# A minibinder for a DUF3806 domain-containing protein from Microbacterium

Target: MDARREWVWASVSADAPLDRSDNRTALSVIAALVAEVRPDETWKLQSLGIVFGDVLARVTGAEWVQVDDELGSDPALRFGGPDDLAFPMTMISKRMEAGEDVDVLELFRDVATALGEAQAQ

Starting binder: SKNIPEEERRKLFNKAIKTVYQLALFDPPSEEAEERQKKKLGKLLKKALIYLPEKDVKKIYEKIKSYPKFYEEAKKNPDLKKFLEEVEKNY

The predicted pose of the binder on its target:
């Protein structure tokens, strides 16, 4: 996950250092890169998904976990019990690969709202 | 109706909505995980038609419909399609 975060922040040109912990900055960086990354550049799109998940975790309090199965390990945000999982790494890539125009701020609002509602249950 | 306690109705409603979120927004990690969640939702929706008041059944329906791509995918699943058709016809 760290190599994906480093790629995201290294891919943005800025005259001044960006605050990687600032949620608005992170979402703006993701939105800018979504406009430039092709739908078939899966590793890059998934890297955007990891930073997107970092913002979700900070806003909602959901925690990063690794989810292991026989086929491998996937990063997830756990928002409740062991089965209460969201998978931010593919939220952008899956939609882009399906030919959708992704509005990053709208997607973030929708997912963050849903996570908040699910946690309040 | 008072077929089940209010607490159990609330749990049923909340589980159905959460499962819609997991399918529509939270991206299951595999086809197998997605199919398990679709089966879970199908069972929850059958119970919702039996036990939940009309207003709560409509809320679940509107949540599914608010995700157009998931709504179209749901029409391809027999149990989910049956729920959508039942609500559209009789609610």
């Amino acid at each position: 996950m760290d190599a994906r975060r480093e790629w995201v922040w290294a891919s943005v040109s800025a005259d001044a250092p960006l605050d990687r912990s600032d949620n608005r900055t992170a979402l703006s960086v993701i939105a800018a890169l979504v406009a430039e990354v092709r739908p078939d550049e899966t590793w890059k799109l998934q890297s955007l998904g990891i930073v997107f998940g970092d913002v979700l975790a900070r806003v909602t309090g959901a925690e990063w976990v690794q989810v292991d199965d026989e086929l491998g390990s996937d990063p997830a945000l756990r928002f409740g019990g062991p089965d209460d999982l969201a998978f931010p790494m593919t939220m952008i890539s899956k939609r882009m690969e399906a030919g959708e125009d992704v509005d990053v701020l709208e997607l973030f609002r929708d997912v963050a709202t849903a996570l908040g509602e699910a946690q309040a249950q | 109706s008072k077929n089940i306690p209010e607490e159990e109705r609330r749990k049923l409603f909340n589980k159905a909505i959460k499962t819609v979120y997991q399918l529509a927004l939270f991206d299951p990690p595999s086809e197998e995980a997605e199919e398990r969640q679709k089966k879970k939702l199908g069972k929850l929706l059958k119970k919702a038609l039996i036990y939940l008041p009309e207003k709560d059944v409509k809320k679940i329906y509107e949540k599914i419909k608010s995700y157009p791509k998931f709504y179209e995918e749901a029409k391809k699943n027999p149990d989910l399609k049956k729920f959508l058709e039942e609500v559209e016809k009789n609610y």

Every structure and outcome here is a computed prediction, with nothing measured in an assay.

## The binder's first helix and adjoining loop

How does the binder fare with leucine in place of Lys18, arginine in place of Tyr21 and isoleucine in place of Ala24? It is predicted to bind far more weakly than the starting design, with no reliable pose. Lys18 had a salt bridge to the target's Asp84, Tyr21 a hydrogen bond to its Glu117, and Ala24 a backbone hydrogen bond to its Arg95. Any of the swaps could be responsible.

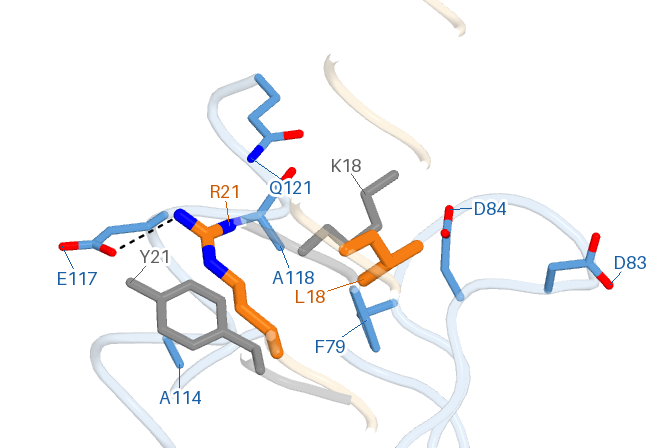
Leu18 and Arg21 near Asp84 and Glu117, with old side chains gray, new ones orange and target residues blue. The close-ups each come from a single predicted structure, whose polar contacts are dashed; the description keeps to bonds found in a majority of the models.

Are methionine in place of Gln22, valine in place of Pro28, lysine in place of Glu32 and glutamate in place of Lys40 likely to strengthen binding? Yes, predicted binding improves, and this becomes the best design so far. Position 22 trades a hydrogen bond to the target's Asp83 backbone for packing against its Phe79 and Leu85, which suits a nonpolar methionine. Val28 grazes target Phe87, Lys32 forms a salt bridge with target Glu70, and Glu40 makes no lasting contact. The binder's Asp27 also gains a hydrogen bond to target Thr90. No single swap can claim the credit.

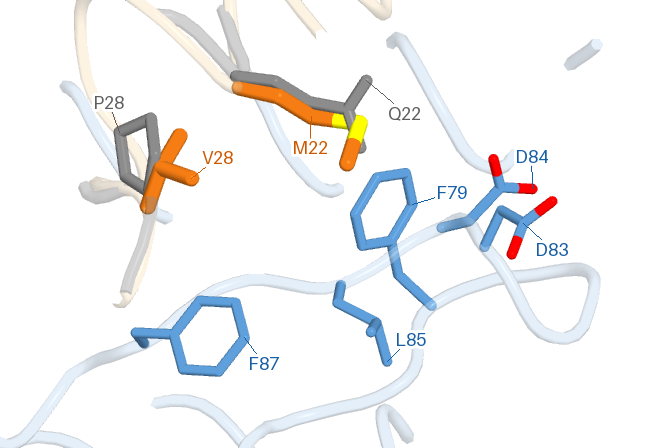
Met22 and Val28 with the target's Phe79, Leu85 and Phe87.

Is binding worse with asparagine in place of Phe26 and methionine in place of Lys69? Yes, far worse in the model, which cannot place the binder with confidence. Phe26, on the first helix, nestled among the target's Phe79, Ala86, Met91, Val111, Ala114 and Leu115, a greasy pocket that small, polar asparagine probably fills poorly. Methionine also lacks the charge that paired Lys69, on the fourth helix, with target Glu100.

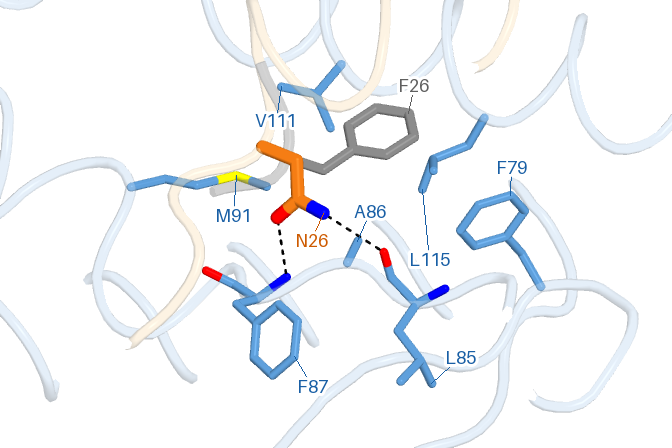
Asn26 with the target's Phe79, Met91, Val111 and Leu115.

Would glycine in place of Ala24, asparagine in place of Phe26, glutamate in place of Asp27 and glutamine in place of Pro29 disrupt binding? Yes, severely, by prediction. No clear pose remains. Besides removing the pocket's ring, this trial alters the loop, where Asp27 hydrogen-bonded to the target's Thr90 and Met91 backbone, and Pro29 rested on its Phe87.

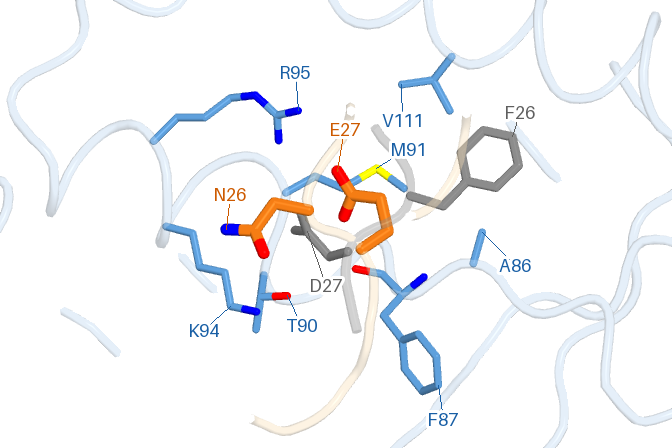
Asn26 and Glu27, laid onto the earlier pose, near the target's Phe87, Thr90 and Met91.

How does a variant with lysine in place of Tyr21, glutamate in place of Leu25 and proline in place of Lys69 compare? Its computed binding is far weaker, its position uncertain. Leu25 lay against the target's Asp110 and Val111, where glutamate might be repelled, and proline may distort the binder's fourth helix.

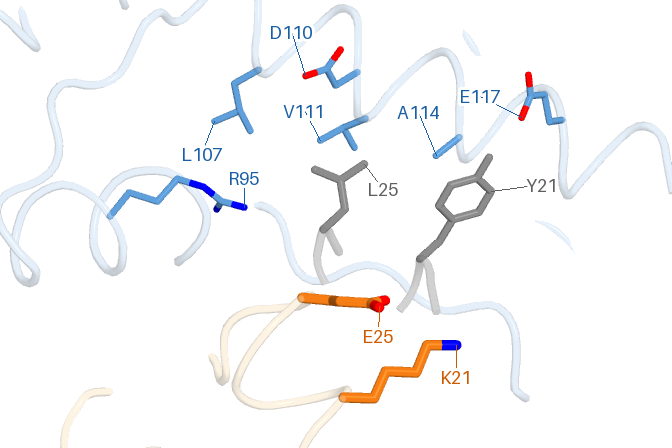
Glu25 and Lys21 near the target's Asp110, Val111 and Glu117.

Are arginine in place of Tyr21, tyrosine in place of Phe26, and histidine in place of both Pro29 and Lys69 likely to help? No, they are expected to weaken binding greatly, and no dependable pose emerges. Tyrosine keeps the ring but brings a hydroxyl to a nonpolar pocket, and arginine replaces the ring that lay on target Ala114.

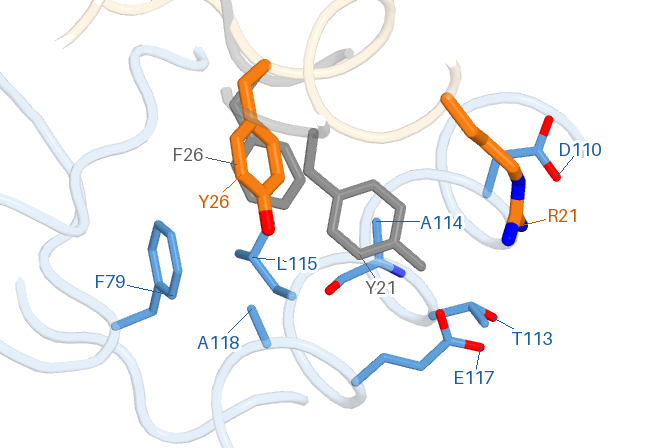
Tyr26 and Arg21 near the target's Phe79, Ala114 and Glu117.

Is the variant with arginine in place of Leu25 and tyrosine in place of Phe26 a worse binder? Yes, much worse by prediction, with no settled arrangement. Both original residues touched target Val111, and a charge beside a hydroxyl probably suits that surface badly.

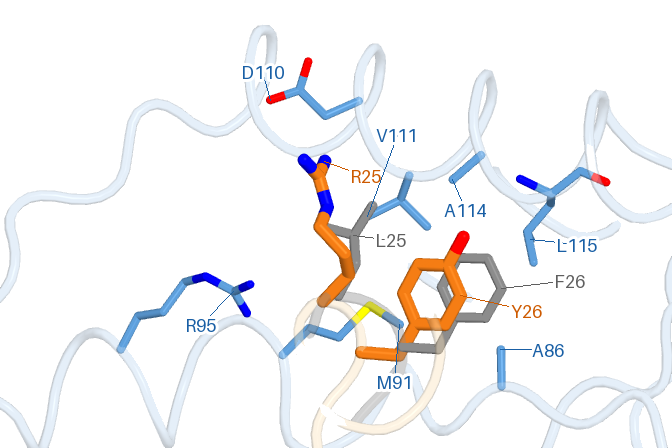
Tyr26 and Arg25 near the target's Asp110, Val111 and Leu115.

Would tyrosine in place of Ala24, arginine in place of Leu25, and histidine in place of both Asp27 and Lys63 disrupt binding? Yes, modelled binding falls steeply and the pose becomes unreliable, even with Phe26 intact. Ala24 only brushed target Arg95, and Lys63, on the third helix, target Glu117. Changing the more closely engaged Leu25 and Asp27 may matter more.

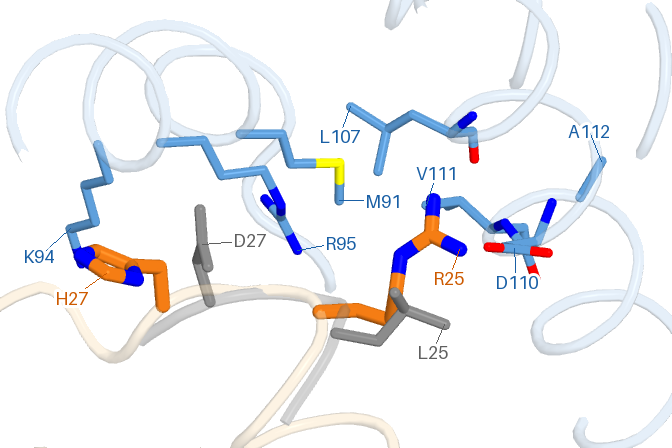
His27 and Arg25, laid onto the earlier pose, near the target's Met91, Lys94 and Val111.

## Around the target's Glu70 and Phe87

What happens with proline in place of Val28 and glutamate in place of Lys32, both starting residues? Predicted binding is weaker than for the best design so far. Pro28 makes a backbone hydrogen bond to target Lys94, and Glu32 packs against target Leu71, but the Glu70 salt bridge and Asp27's bond to Thr90 are lost. An acid near the target's Glu70 may be unfavorable, though the swaps are not separated. Val28 and Lys32 stay.

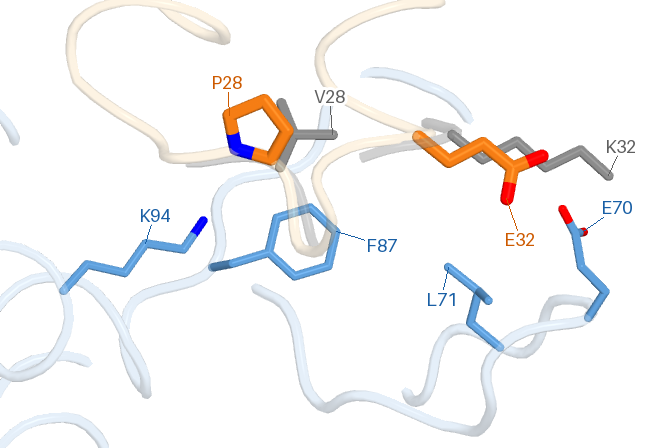
Glu32 and Pro28 with the target's Glu70, Leu71 and Lys94.

## The target's nonpolar pocket and its rim

Are tryptophan in place of Met22, valine in place of Phe26 and arginine in place of Lys69 likely to strengthen binding? No, the prediction is far weaker binding and no trustworthy pose. Valine is nonpolar but probably too short for the pocket, while tryptophan may crowd the target's Phe79 and Leu85.

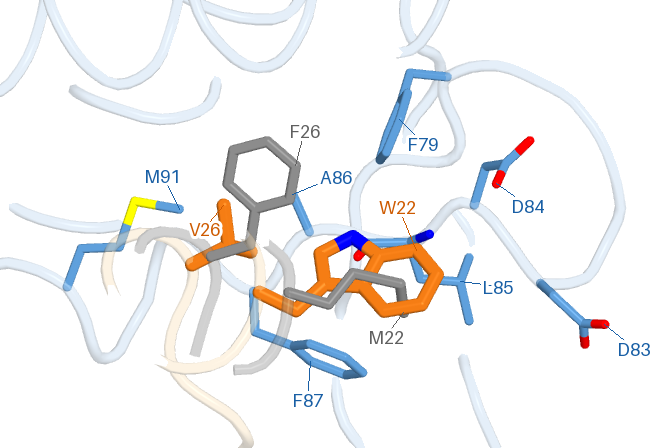
Val26 and Trp22 near the target's Phe79, Leu85 and Met91.

Is binding worse with lysine in place of Leu25, proline in place of Phe26 and glutamate in place of Asp27? Yes, it is computed to be far worse, without a convincing complex. Phe26 also made a backbone-to-backbone hydrogen bond with target Phe87, and proline could disturb that geometry while leaving the pocket underfilled.

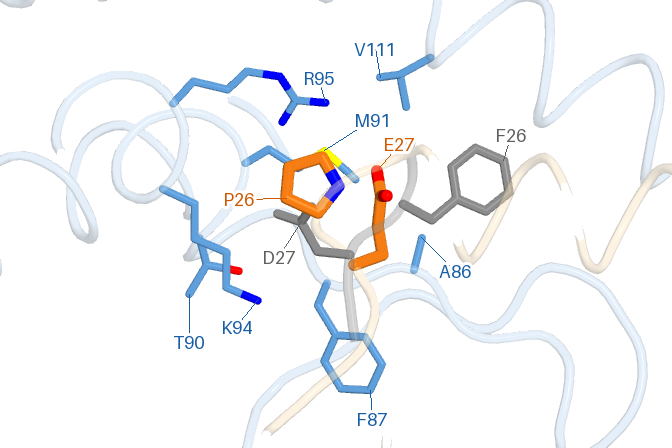
Pro26 and Glu27, laid onto the earlier pose, near the target's Phe87, Thr90 and Met91.

Would proline in place of Asp27 and asparagine in place of Pro29 disrupt binding? Yes, heavily, according to the model, which finds no secure placement. Only the binder's loop changes, suggesting that its shape, or its hold on the target's Thr90, Met91 and Phe87, matters in itself.

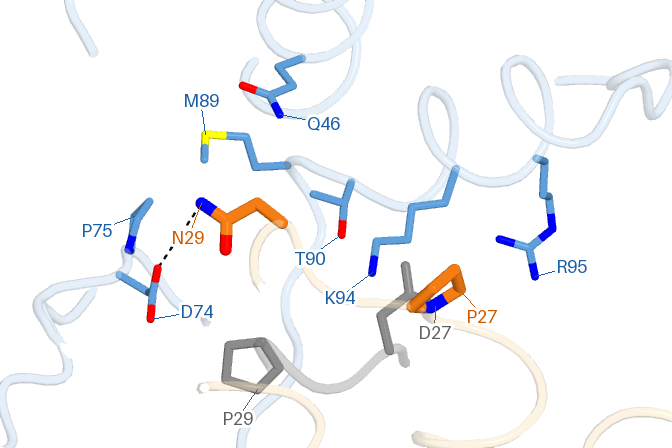
Pro27 and Asn29 near the target's Asp74, Thr90 and Lys94.

How does the binder do with arginine in place of both Lys18 and Leu25, tyrosine in place of Phe26 and methionine in place of Lys63? Far more poorly, by prediction, and its pose is doubtful. Arg18 preserves the charge that paired with target Asp84, but Arg25 and Tyr26 have already fared badly on their own as a pair.

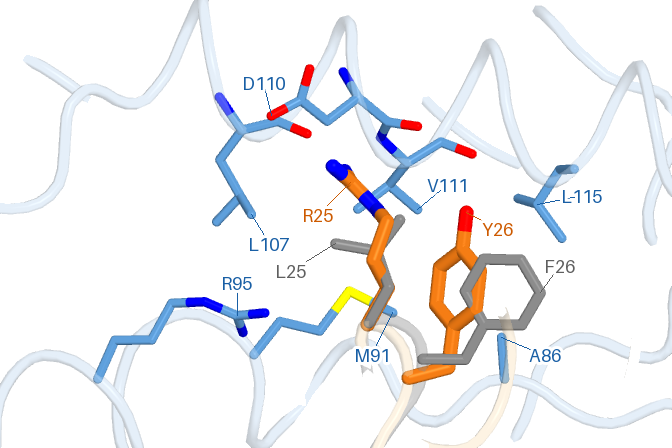
Tyr26 and Arg25, laid onto the earlier pose, near the target's Met91, Asp110 and Val111.

Are serine in place of Ala24 and tyrosine in place of Leu25 likely to tighten binding? No, expected binding drops sharply, and the binder has no well-defined position. Tyrosine may be too bulky where leucine met the target's Asp110 and Val111, although serine could contribute.

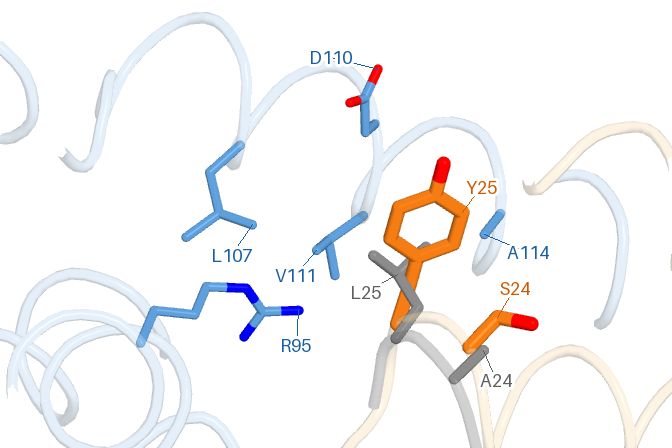
Tyr25 and Ser24 near the target's Arg95, Asp110 and Val111.

Is binding worse with lysine in place of Tyr21, tyrosine in place of both Leu25 and Phe26, and arginine in place of Lys69? Yes, far worse in the prediction, with the docking unresolved. Three side chains that lay along the target helix bearing Val111 and Ala114 change together, probably spoiling the fit.

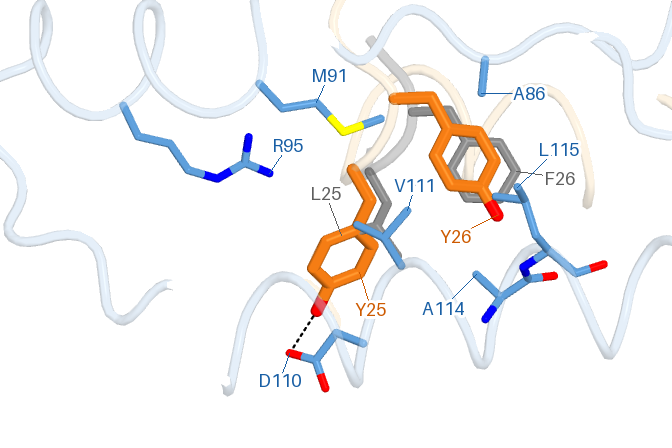
Tyr25 and Tyr26 near the target's Val111, Ala114 and Leu115.

## The binder's first and second helices

Would valine in place of Thr19 and lysine in place of Ile50 disrupt binding? No, they are predicted to enhance it, giving a new best design so far. Neither position touches the target steadily, before or after. The binder's Lys69 gains packing against target Glu100, but the contacts do not really explain the improvement.

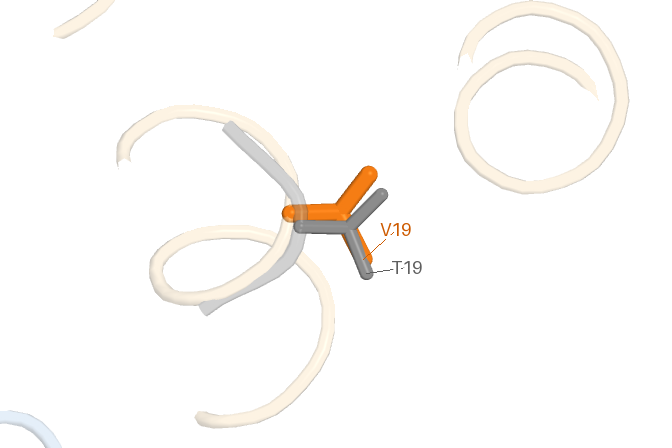
Val19, with no target residue close enough to draw.

How does a variant with leucine in place of Lys32 and lysine in place of both Glu35 and Gln37 compare? It is modelled to bind more tightly, and all three swaps are kept. Lys32 by now only skims target Glu70, as does leucine, so the earlier salt bridge appears dispensable. Positions 35 and 37 make no stable contact. Added positive charge might suit the target's nearby acidic loop, but that is conjecture.

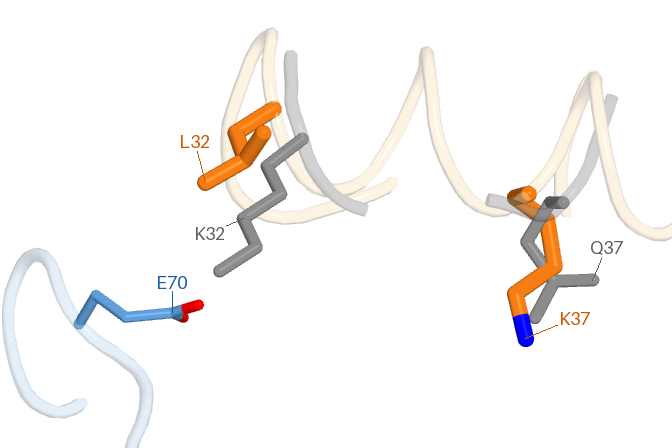
Leu32 and Lys37 with the target's Glu70.

## Facing the target's Val111, Lys94 and Glu100

Is isoleucine in place of both Leu25 and Val28 likely to strengthen binding? No, the predicted effect is about neutral, and neither swap is kept. Ile25 packs on the target's Asp110 and Val111 as leucine did, and Ile28 makes a backbone hydrogen bond to its Lys94. The binder's Lys15 gains a salt bridge to target Asp84 and Tyr21 packs more widely, perhaps offsetting Asp27's lost bonds to Thr90 and Lys94.

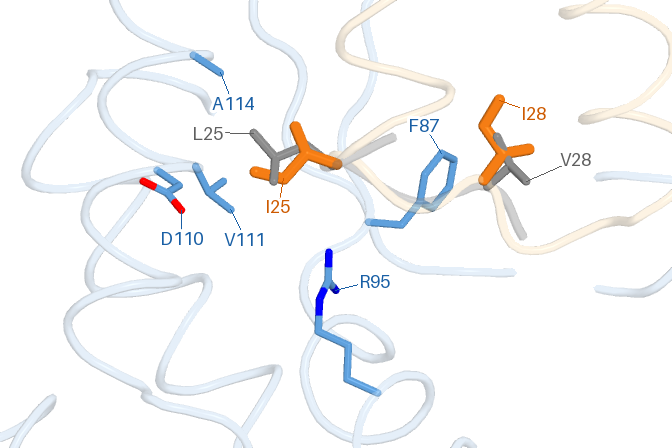
Ile25 and Ile28 with the target's Phe87, Asp110 and Val111.

Is binding worse with glycine in place of Ala24, alanine in place of Pro29 and leucine in place of Lys69? Yes, it is predicted to be far worse, though a pose survives. Gly24 still brushes target Arg95, and Ala29 touches target Asp74 and Phe87. Leu69 packs on target Glu100 without a salt bridge, while the binder's Lys18 loses packing and Asp27 its Thr90 bond. Glycine and the loss of proline may also loosen the backbone.

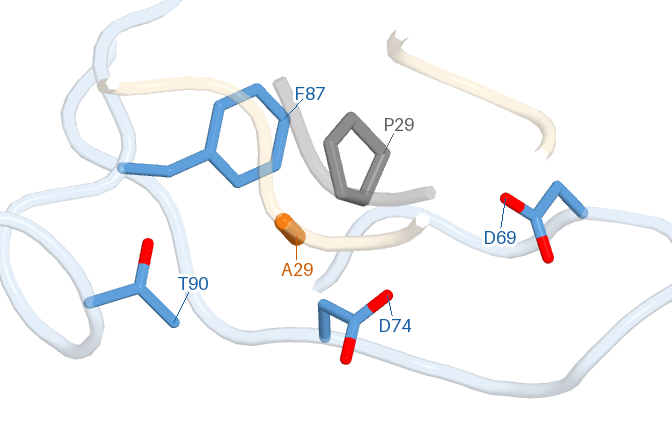
Ala29 with the target's Asp74, Phe87 and Thr90.

## What this target wants

The best design overall carries Val19, Met22, Val28, Leu32, Lys35, Lys37, Glu40 and Lys50. It is predicted to bind far better than the start, with a confidently modelled interface.

Final binder: SKNIPEEERRKLFNKAIKVVYMLALFDVPSELAEKRKKKELGKLLKKALKYLPEKDVKKIYEKIKSYPKFYEEAKKNPDLKKFLEEVEKNY

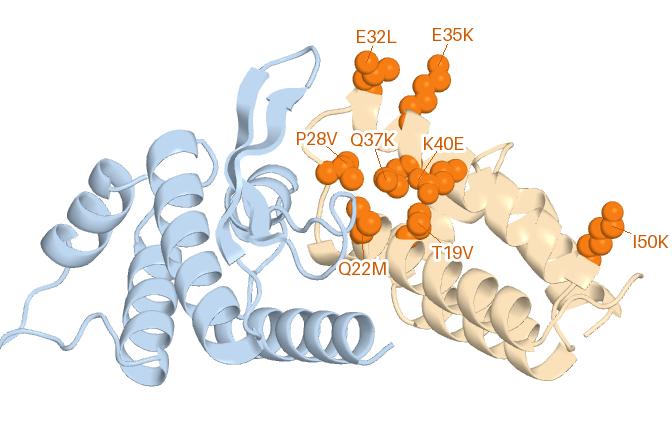
The final complex, target pale blue and binder pale orange, with side chains that differ from the start as orange spheres.

The predictions favor a nonpolar center on the binder: Phe26 in the pocket lined by the target's Phe79, Ala86, Val111, Ala114 and Leu115, leucine or isoleucine at 25 against Val111, and Met22 on Phe79. In the loop, they favor Asp27 bonded to the target's Thr90 and Lys94, and Pro29 on its Phe87.

Around this center, the binder's Lys18, Arg36 and Lys69 pair with the target's Asp84, Glu70 and Glu100, respectively. Binder Tyr21 bonds to target Glu117, and binder Asn14 to target Gln121.

The predictions argue against replacing Phe26, putting a charge or tyrosine at 25, or reworking positions 27 and 29, though these swaps always came with others. The gains came from keeping those residues and changing their surroundings.